# Mutating a minibinder against a flavodoxin-like protein

The target is a flavodoxin-like domain-containing protein from Actinomycetes.

Target sequence: MRTLIVVESYFGNTTEVARTLAEHLEPARVVPVAEAPTEIPIDVDLLLVGAPTHDFSLPSANTRKQALDKGGHGQGPGVREWIASLTPRDLPVHTFDTSHAKRLSGSAARAAAKALKRRGFRPTRGPSFHVHGRSGPLEEGQLRRVQEWAAALVDGHRP

Starting binder: MSIKEELREIFKKHDGDLEDVEEELKDEKDEKGFITKKIKEAIEELYDFISEEFKEDLKKLLEKYNQ

Folding the sequences together gives this model.
Amino acid sequence: MRTLIVVESYFGNTTEVARTLAEHLEPARVVPVAEAPTEIPIDVDLLLVGAPTHDFSLPSANTRKQALDKGGHGQGPGVREWIASLTPRDLPVHTFDTSHAKRLSGSAARAAAKALKRRGFRPTRGPSFHVHGRSGPLEEGQLRRVQEWAAALVDGHRP
Amino acid sequence: MSIKEELREIFKKHDGDLEDVEEELKDEKDEKGFITKKIKEAIEELYDFISEEFKEDLKKLLEKYNQ
């Protein structure tokens, strides 16, 4: 199983989730969304898409600017724009996000799944992993949740 | 326009996902009270996770219905 993990991150938390997934999904490659292919290579068997939750959804140009103004690092465009440019392909796709444990509604993973479905994929919405404050870190126990999810993905997608 | 419809317009403006709140509302008899409580919680607890413009819209809605 060869996994491609596309990630958008401004304070390192979503990247940390992605790198932990990659350690447990070998062979796997973590790619920042700015460098992600719009045609998913044929040798990729599993696609994972991750983003931080902004305004109860995926990051936008405005929320990215505000993250950078508050000390974040990254460059647009992001997952929202990347999904809109994808060529559809039939493969397993899962979304994930980082978010505050107490949110009003929605998440980046759900927004990404909806966008992928409109783009012609058949995504599965994956977990939200919880962060402290604006910049993290990930809450205690969240990396263990990431490892458990990776194991479930391996079991669910055995060749 | 009801408080729910106004909240929906705010989320639409900011491309936010209101589905969780709408699902919870299916069994609520006090729609205004439920929504104003959720808005207050978001402003107080999620301040760092909401854009400034979104917060302003939520505060204006809360002010309109919280006399």

Every structure and outcome here comes from a prediction model's reading of the interface, not from an experiment.

## 1. Asp48Trp

With Asp48Trp, the design ranks lower than the starting binder, which remains the baseline. Asp48 sits in a binder loop and has no consistent partner on the target. The much larger tryptophan reaches target His100, but binder Asp17 and Asp20 lose backbone hydrogen bonds with target Ser105. The new contact may come at the expense of the fit elsewhere.

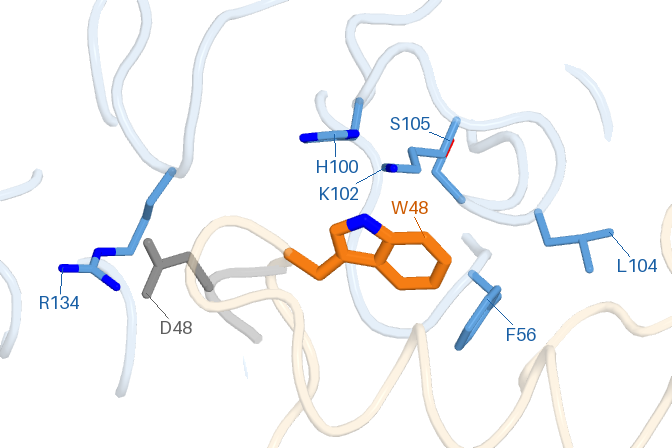
Asp48Trp, with the old side chain in gray, the new one in orange, and target residues including His100 and Arg134 in blue. Only one of the repeated predictions is pictured each time, with dashes for its possible hydrogen bonds; some don't hold up in repeat predictions, and the text doesn't count them.

## 2. Tyr65Phe

The predicted effect of Tyr65Phe is positive, and this design becomes the baseline. The mutation removes a hydroxyl from the binder's fourth helix, where neither ring makes lasting contact with the target. Elsewhere, binder Phe11 gains contact with target Ser105, while binder Asp17 stops resting against target Gly106. These small shifts do not clearly explain the gain.

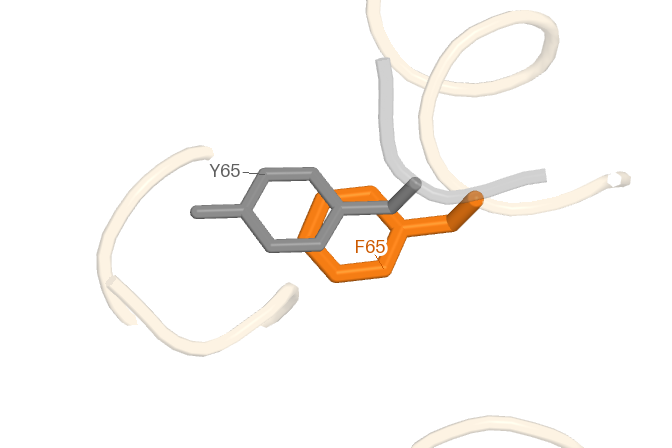
Tyr65Phe, with no target residue near enough to draw.

## 3. Leu46Gln + Asp48Tyr

Leu46Gln + Asp48Tyr makes the modelled interaction much weaker. In the baseline, Leu46 of the binder's third helix nestles among target Phe56, His100, Lys102 and Arg103, and binder Asp48 now forms a salt bridge and a hydrogen bond with target Arg134.

After mutation the binder shifts: the glutamine only grazes Arg134, and the tyrosine lies against His100 and Arg103. Losing either the hydrophobic anchor or the charge pair could be responsible.

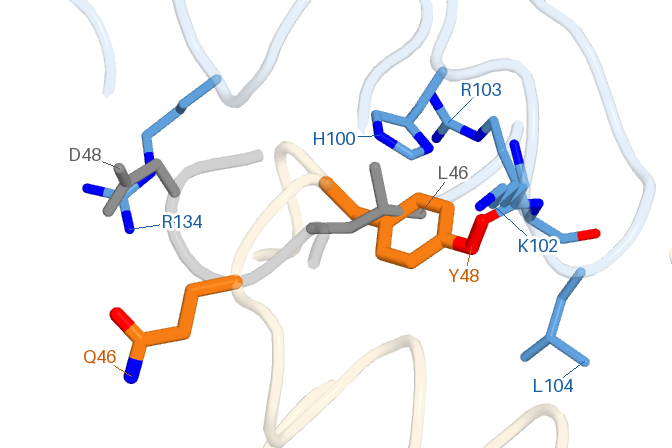
Leu46Gln + Asp48Tyr near target His100, Arg103 and Arg134, with the old binder laid onto the new pose.

## 4. Glu45Ile

Glu45Ile ranks lower than the baseline. Glu45, in the binder's third helix, makes a salt bridge with target Lys102. Isoleucine has no charge to offer and only brushes target His100. Binder Glu24 picks up a salt bridge with target Arg103, but binder Phe11 loses touch with target Leu104 and Ser105, and binder Asp15 loses its bridge to target Arg80. The cost may lie in this wider rearrangement.

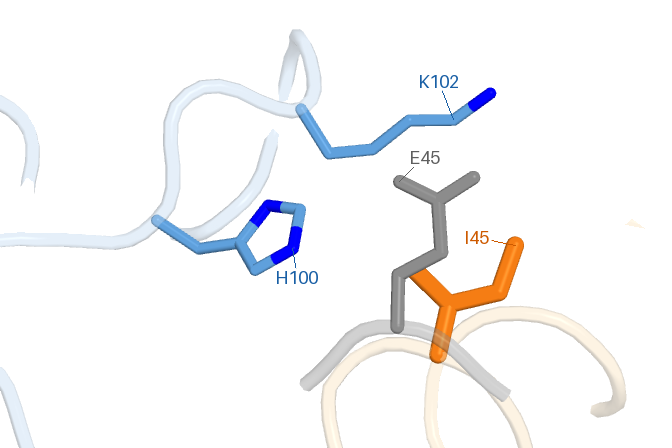
Glu45Ile beside target His100 and Lys102.

## 5. Val21Ile

The predicted effect of Val21Ile is strongly negative. Val21, in the binder's second helix, makes a hydrophobic contact with target Leu104. Isoleucine, one carbon larger, meets target Ser105 instead, and binder Phe11 and Asp15 suffer the same losses as in design 4. In this sequence, the extra bulk seems to disturb how the binder sits around Leu104.

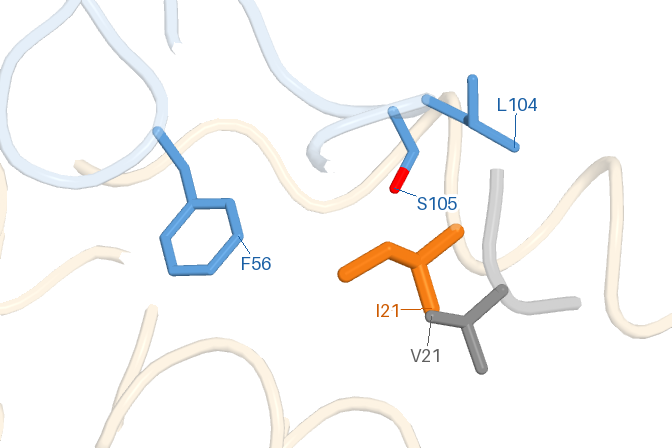
Val21Ile with target Phe56, Leu104 and Ser105.

## 6. Ser51Asn + Phe54Tyr

The design carrying Ser51Asn + Phe54Tyr ranks far lower. Ser51, in the loop before the binder's fourth helix, holds target Asp55 through both backbone and side-chain hydrogen bonds. Asparagine keeps only the backbone bond. Binder Tyr54 covers target Asp55 and Phe56 as the phenylalanine does, while binder Phe49 slips away from target His100 and Val131. The missing serine bond is a plausible cause, though the pair cannot be separated here.

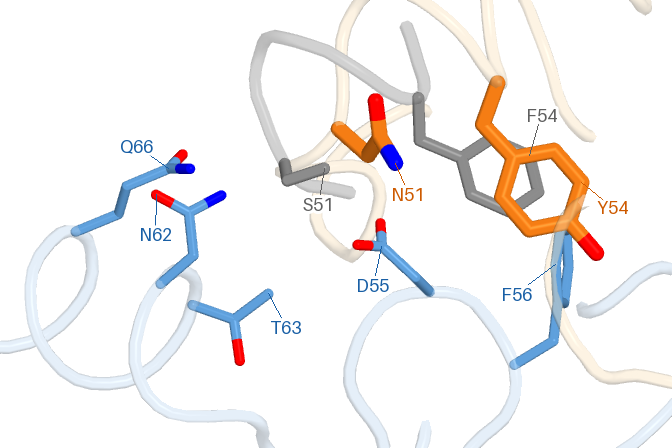
Ser51Asn + Phe54Tyr near target Asp55, Phe56, Asn62 and Gln66.

## 7. Ile3Phe

With Ile3Phe, the modelled interaction gets much weaker. Neither residue at this position in the binder's first helix has a steady target partner. Even so, binder Phe11 parts from target Leu104 and Ser105, and the salt bridge from binder Asp15 to target Arg80 disappears. A bulky ring might alter how the binder's own helices fit together, but direct contacts offer no explanation.

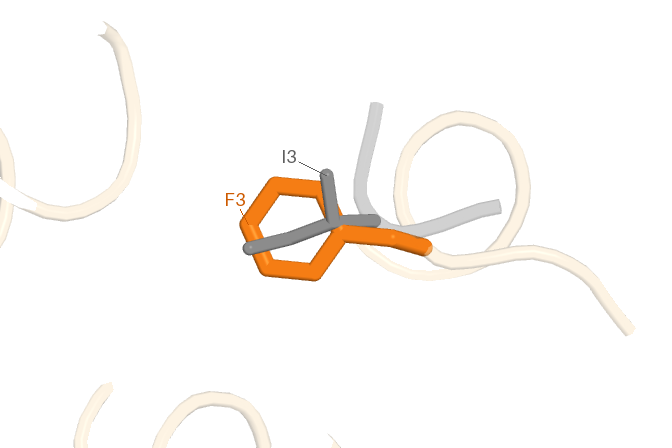
Ile3Phe, with the old binder laid onto the new pose and no target residue near enough to draw.

## 8. Phe49Asp + Ser51Leu

Phe49Asp + Ser51Leu has a strongly negative predicted effect, and the binder can no longer be placed reliably on the target. In the baseline, binder Phe49 lies against target His100, Val131, Gly133 and Arg134, and its backbone pairs with that of target Asp55. The mutations remove both this ring and the serine hydroxyl that bonds to Asp55, plausibly stripping one loop of hydrophobic and polar support at once.

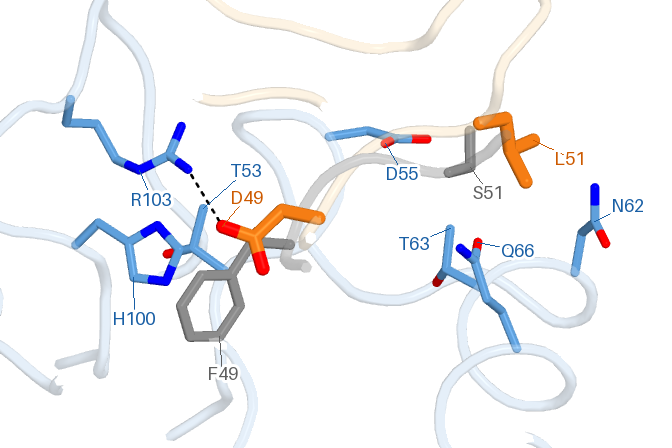
Phe49Asp + Ser51Leu with target residues including Asp55, Asn62 and His100.

## 9. Val21Ile + Asp48Glu

Val21Ile + Asp48Glu ranks lower than the baseline. This time binder Ile21 keeps target Leu104 while adding Ser105. Glutamate preserves the charge at binder position 48, but the longer side chain leaves target Arg134 for Thr53 and His100. Nearby, binder Leu46 loses target Phe56, and binder Phe49 loses His100. The drop is smaller than with Val21Ile alone, suggesting that the two positions influence each other.

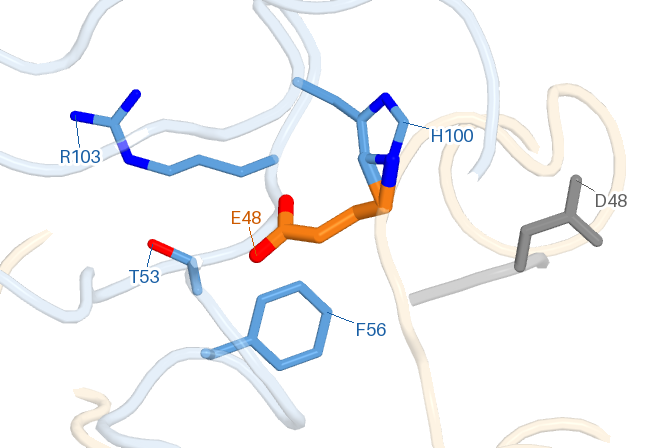
Asp48Glu near target Thr53, Phe56, His100 and Arg103, with the old binder laid onto the new pose.

## 10. Phe11Tyr

The modelled interaction gets weaker with Phe11Tyr. Phe11, in the binder's first helix, touches target Phe56, Leu104 and Ser105. Tyrosine keeps the hydrophobic contacts and hydrogen-bonds to the Ser105 backbone. However, binder Asp17 and Asp20 lose their bonds to Ser105, and Asp20 also loses its bond to target Gly106. The added hydroxyl may be competing with an existing polar network.

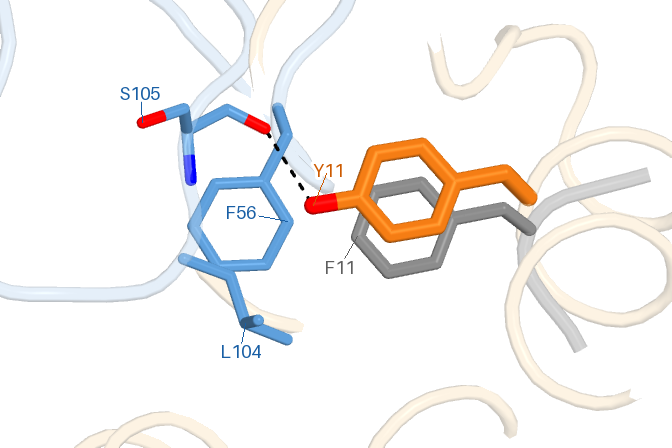
Phe11Tyr beside target Phe56, Leu104 and Ser105.

## 11. Phe54Arg

For Phe54Arg, the predicted effect is negative. Like the original ring in the binder's fourth helix, arginine lies across target Asp55 and Phe56, and it adds a salt bridge and a hydrogen bond to Asp55. But the binder moves, breaking the bridges from its Asp20 to target Arg110 and from its Glu45 to target Lys102. The new polar contacts apparently fail to make up for that.

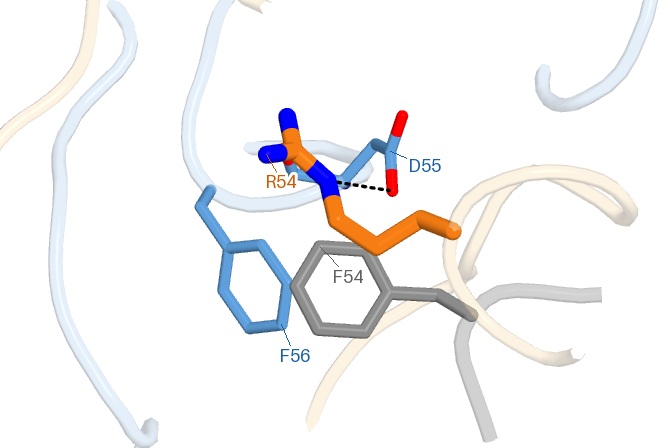
Phe54Arg next to target Asp55 and Phe56.

## 12. Leu46Gly + Phe49Asp

Leu46Gly + Phe49Asp ranks lower. Glycine has no side chain, and binder position 46 gives up its contacts with target Phe56, His100, Lys102 and Arg103. Binder Asp49 retains the backbone pairing with target Asp55, touches target His54 and hydrogen-bonds to His100, but no longer reaches target Val131, Gly133 or Arg134. Lost hydrophobic contact is a likely cost. The intact binder Ser51 may help explain why the fall is milder than in design 8.

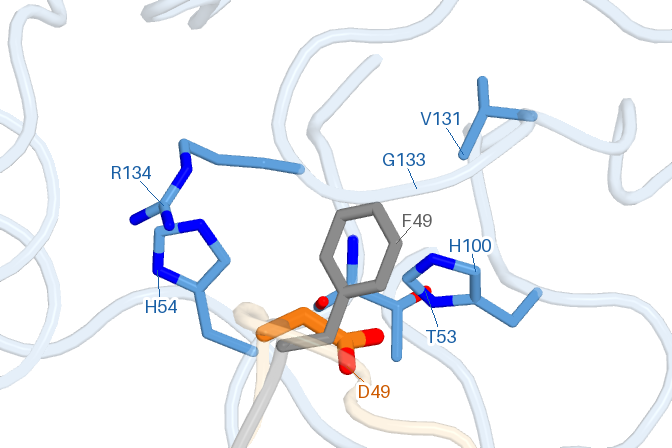
Phe49Asp among target residues including His54, His100, Val131 and Arg134.

## 13. Leu7Val + Phe11Ser

Leu7Val + Phe11Ser leaves the modelled interaction much weaker. Both mutations shrink side chains in the binder's first helix. Position 7 only skims target Leu104 either way, whereas serine at position 11 abandons the ring's contacts with target Phe56, Leu104 and Ser105. The binder shifts, and its Asp48 loses the salt bridge to target Arg134. The missing ring is the likelier cause, although it is not tested alone.

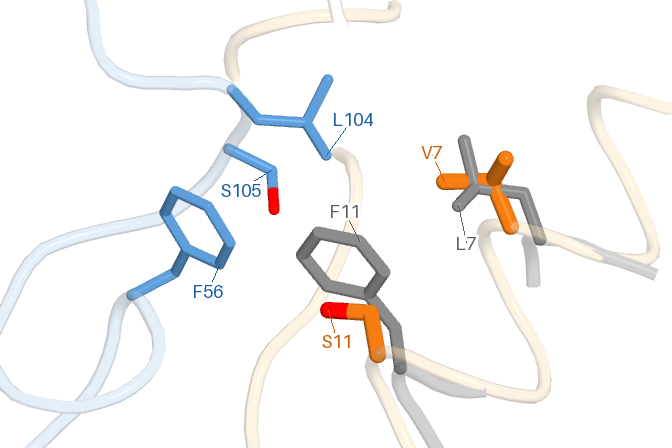
Leu7Val + Phe11Ser with target Phe56, Leu104 and Ser105.

## 14. Tyr47Ala

Tyr47Ala ranks far higher and joins Tyr65Phe in the baseline. Tyr47, in the loop after the binder's third helix, has no persistent target contact, and alanine only just reaches target Arg134. The contacts therefore do not explain so large a gain. One possibility is that a small side chain lets the neighboring binder residues Leu46, Asp48 and Phe49 settle more easily.

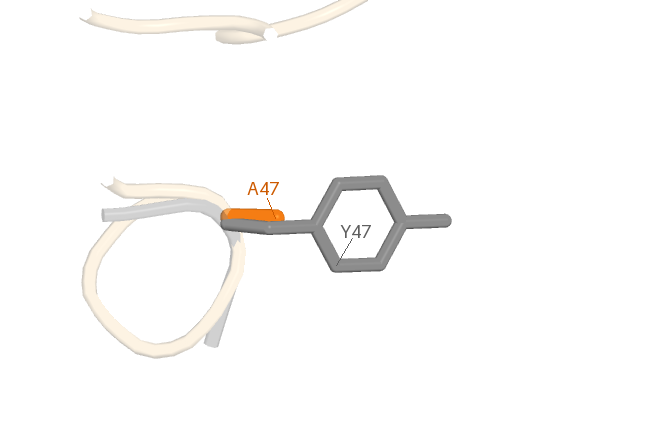
Tyr47Ala, with no target residue close enough to show.

## 15. Asp17Thr + Ser51Lys

The predicted effect of Asp17Thr + Ser51Lys is strongly negative, and no dependable arrangement of the complex emerges. In the baseline, the binder's loop residue Asp17 forms salt bridges with target Arg110 and Lys114, which neutral threonine cannot make. Lysine, meanwhile, replaces the compact serine that bonds to target Asp55. The mutations affect separate parts of the interface, and either could account for the result.

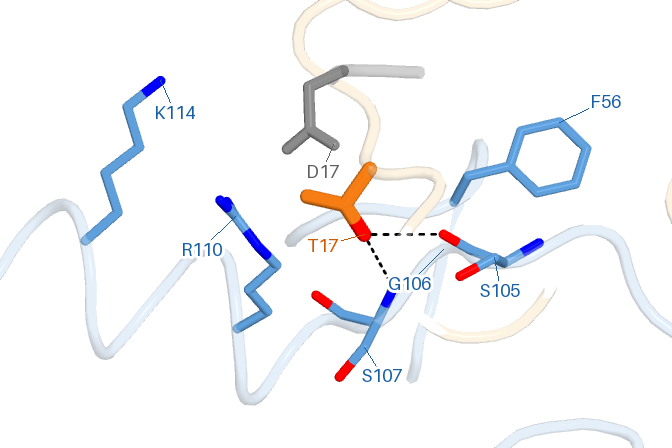
Asp17Thr with target residues including Ser105, Arg110 and Lys114.

## 16. Leu46Glu

With Leu46Glu, the modelled interaction gets much weaker. Binder Leu46 rests against target Phe56, His100 and Lys102. Glutamate keeps His100, reaches target Arg103 and hydrogen-bonds to the backbone of target Leu104, but gives up Phe56. Neighboring binder Glu45 also loses its bridge to Lys102. Together with designs 3 and 12, this suggests that the site prefers a substantial hydrophobic side chain.

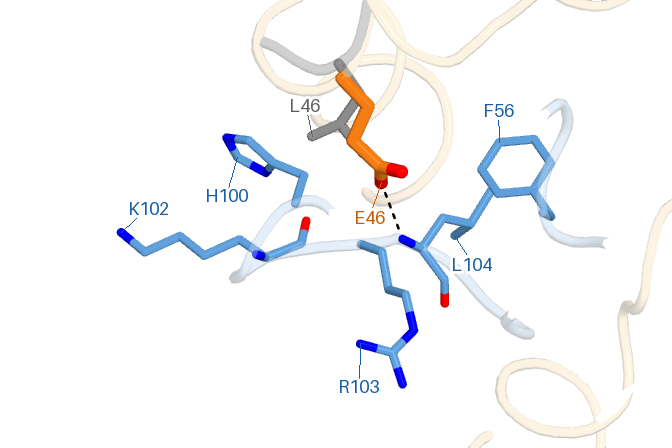
Leu46Glu among target Phe56, His100, Lys102, Arg103 and Leu104.

## 17. Ser51Arg

Ser51Arg ranks far lower than the baseline. Arginine trades the serine's side-chain hydrogen bond to target Asp55 for a salt bridge and extends to target Asn62 and Thr63. Elsewhere, binder Asp15 loses its hydrogen bond with target Ser57 and its close fit against target Arg80. Complementary charge seems insufficient here, perhaps because the short serine holds the loop at a better distance.

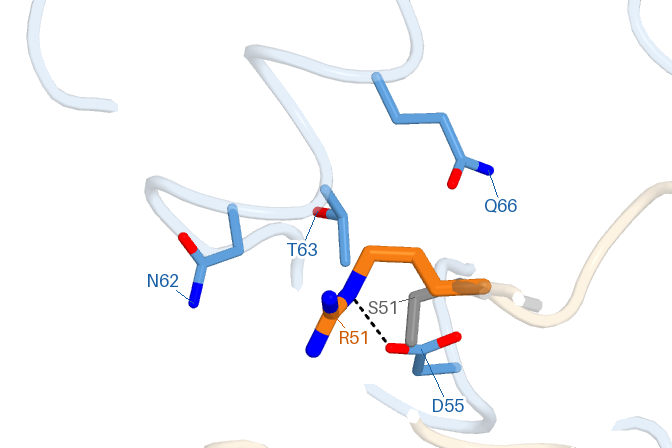
Ser51Arg near target Asp55, Asn62, Thr63 and Gln66.

## 18. Val21Phe + Asp48Glu

The predicted effect of Val21Phe + Asp48Glu is roughly neutral, so the baseline stays. Binder Phe21 keeps target Leu104 and adds contact and a backbone hydrogen bond with target Ser105. Binder Glu48 stays against target Arg134 but lacks the salt bridge, and binder Glu19 loses its bridge to target Lys114. Gains and losses may cancel, or both mutations may matter little.

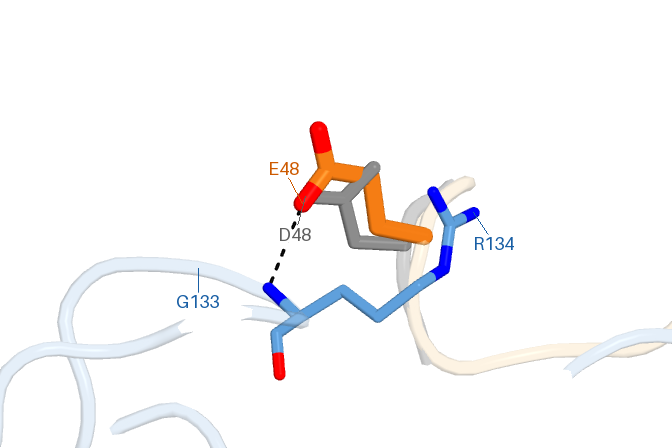
Asp48Glu beside target Gly133 and Arg134.

## 19. Val21Ile + Glu45Ile

Val21Ile + Glu45Ile makes the modelled interaction stronger, and both mutations enter the baseline. Binder Ile21 spans target Leu104 and Ser105. Binder Ile45 gives up the salt bridge but stays against target Lys102, whose long hydrocarbon stem can suit a nonpolar neighbor. Binder Glu41 and Leu46 also gain contact with Leu104.

Each mutation ranks lower alone, in designs 4 and 5, but those designs lack Tyr47Ala. The reversal could reflect cooperation between the isoleucines, the changed baseline, or both.

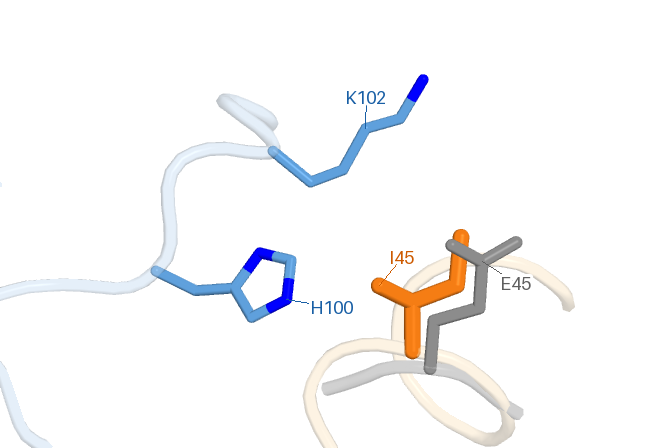
Glu45Ile with target His100 and Lys102.

## What the predictions favor

The best design is design 19, carrying Val21Ile + Glu45Ile + Tyr47Ala + Tyr65Phe. It ranks far higher than the starting binder, and its interface is predicted with confidence.

Final binder: MSIKEELREIFKKHDGDLEDIEEELKDEKDEKGFITKKIKEAIEILADFISEEFKEDLKKLLEKFNQ

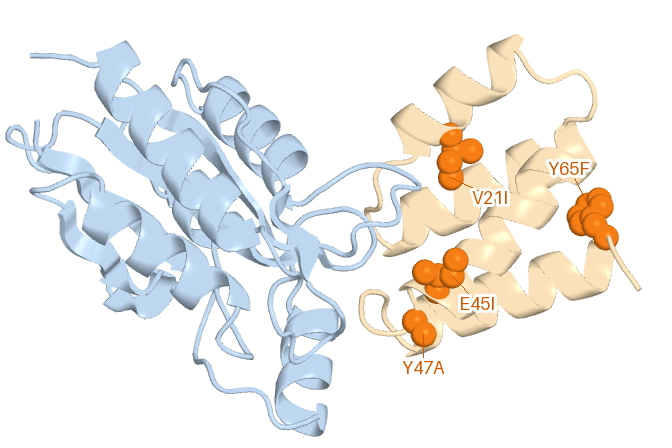
The final complex, with the target in pale blue, the binder in pale orange, and side chains that differ from the start as orange spheres.

The predictions favor hydrophobic cover for target Phe56 and Leu104. Binder Phe11, Leu46, Ile50 and Phe54 surround Phe56, while binder Ile21 and Leu46 meet Leu104. The ring of binder Phe49 extends this cover to target His100 and Val131. Every design that puts a more polar or charged residue at binder position 11, 46, 49 or 54 ranks lower.

Around that center, the favored designs match acidic side chains to the target's basic ones: binder Asp15 to Arg80, binder Asp17, Glu19 and Asp20 to the Arg110 and Lys114 patch, binder Asp48 to Arg134, and binder Glu52 to Lys70. Target Asp55 appears best served by the small hydroxyl side chain of binder Ser51, as every design replacing it ranks far lower.

Where there is little direct contact, the predictions prefer alanine to tyrosine at binder position 47, phenylalanine to tyrosine at 65, and isoleucine to phenylalanine at 3. Isoleucines at 21 and 45 are favored as a pair alongside Ala47, with no evidence that either helps alone. The predictions argue against large aromatics at position 48, and against adding a hydrogen bond or salt bridge at the expense of existing contacts, such as those around target Ser105 and Gly106.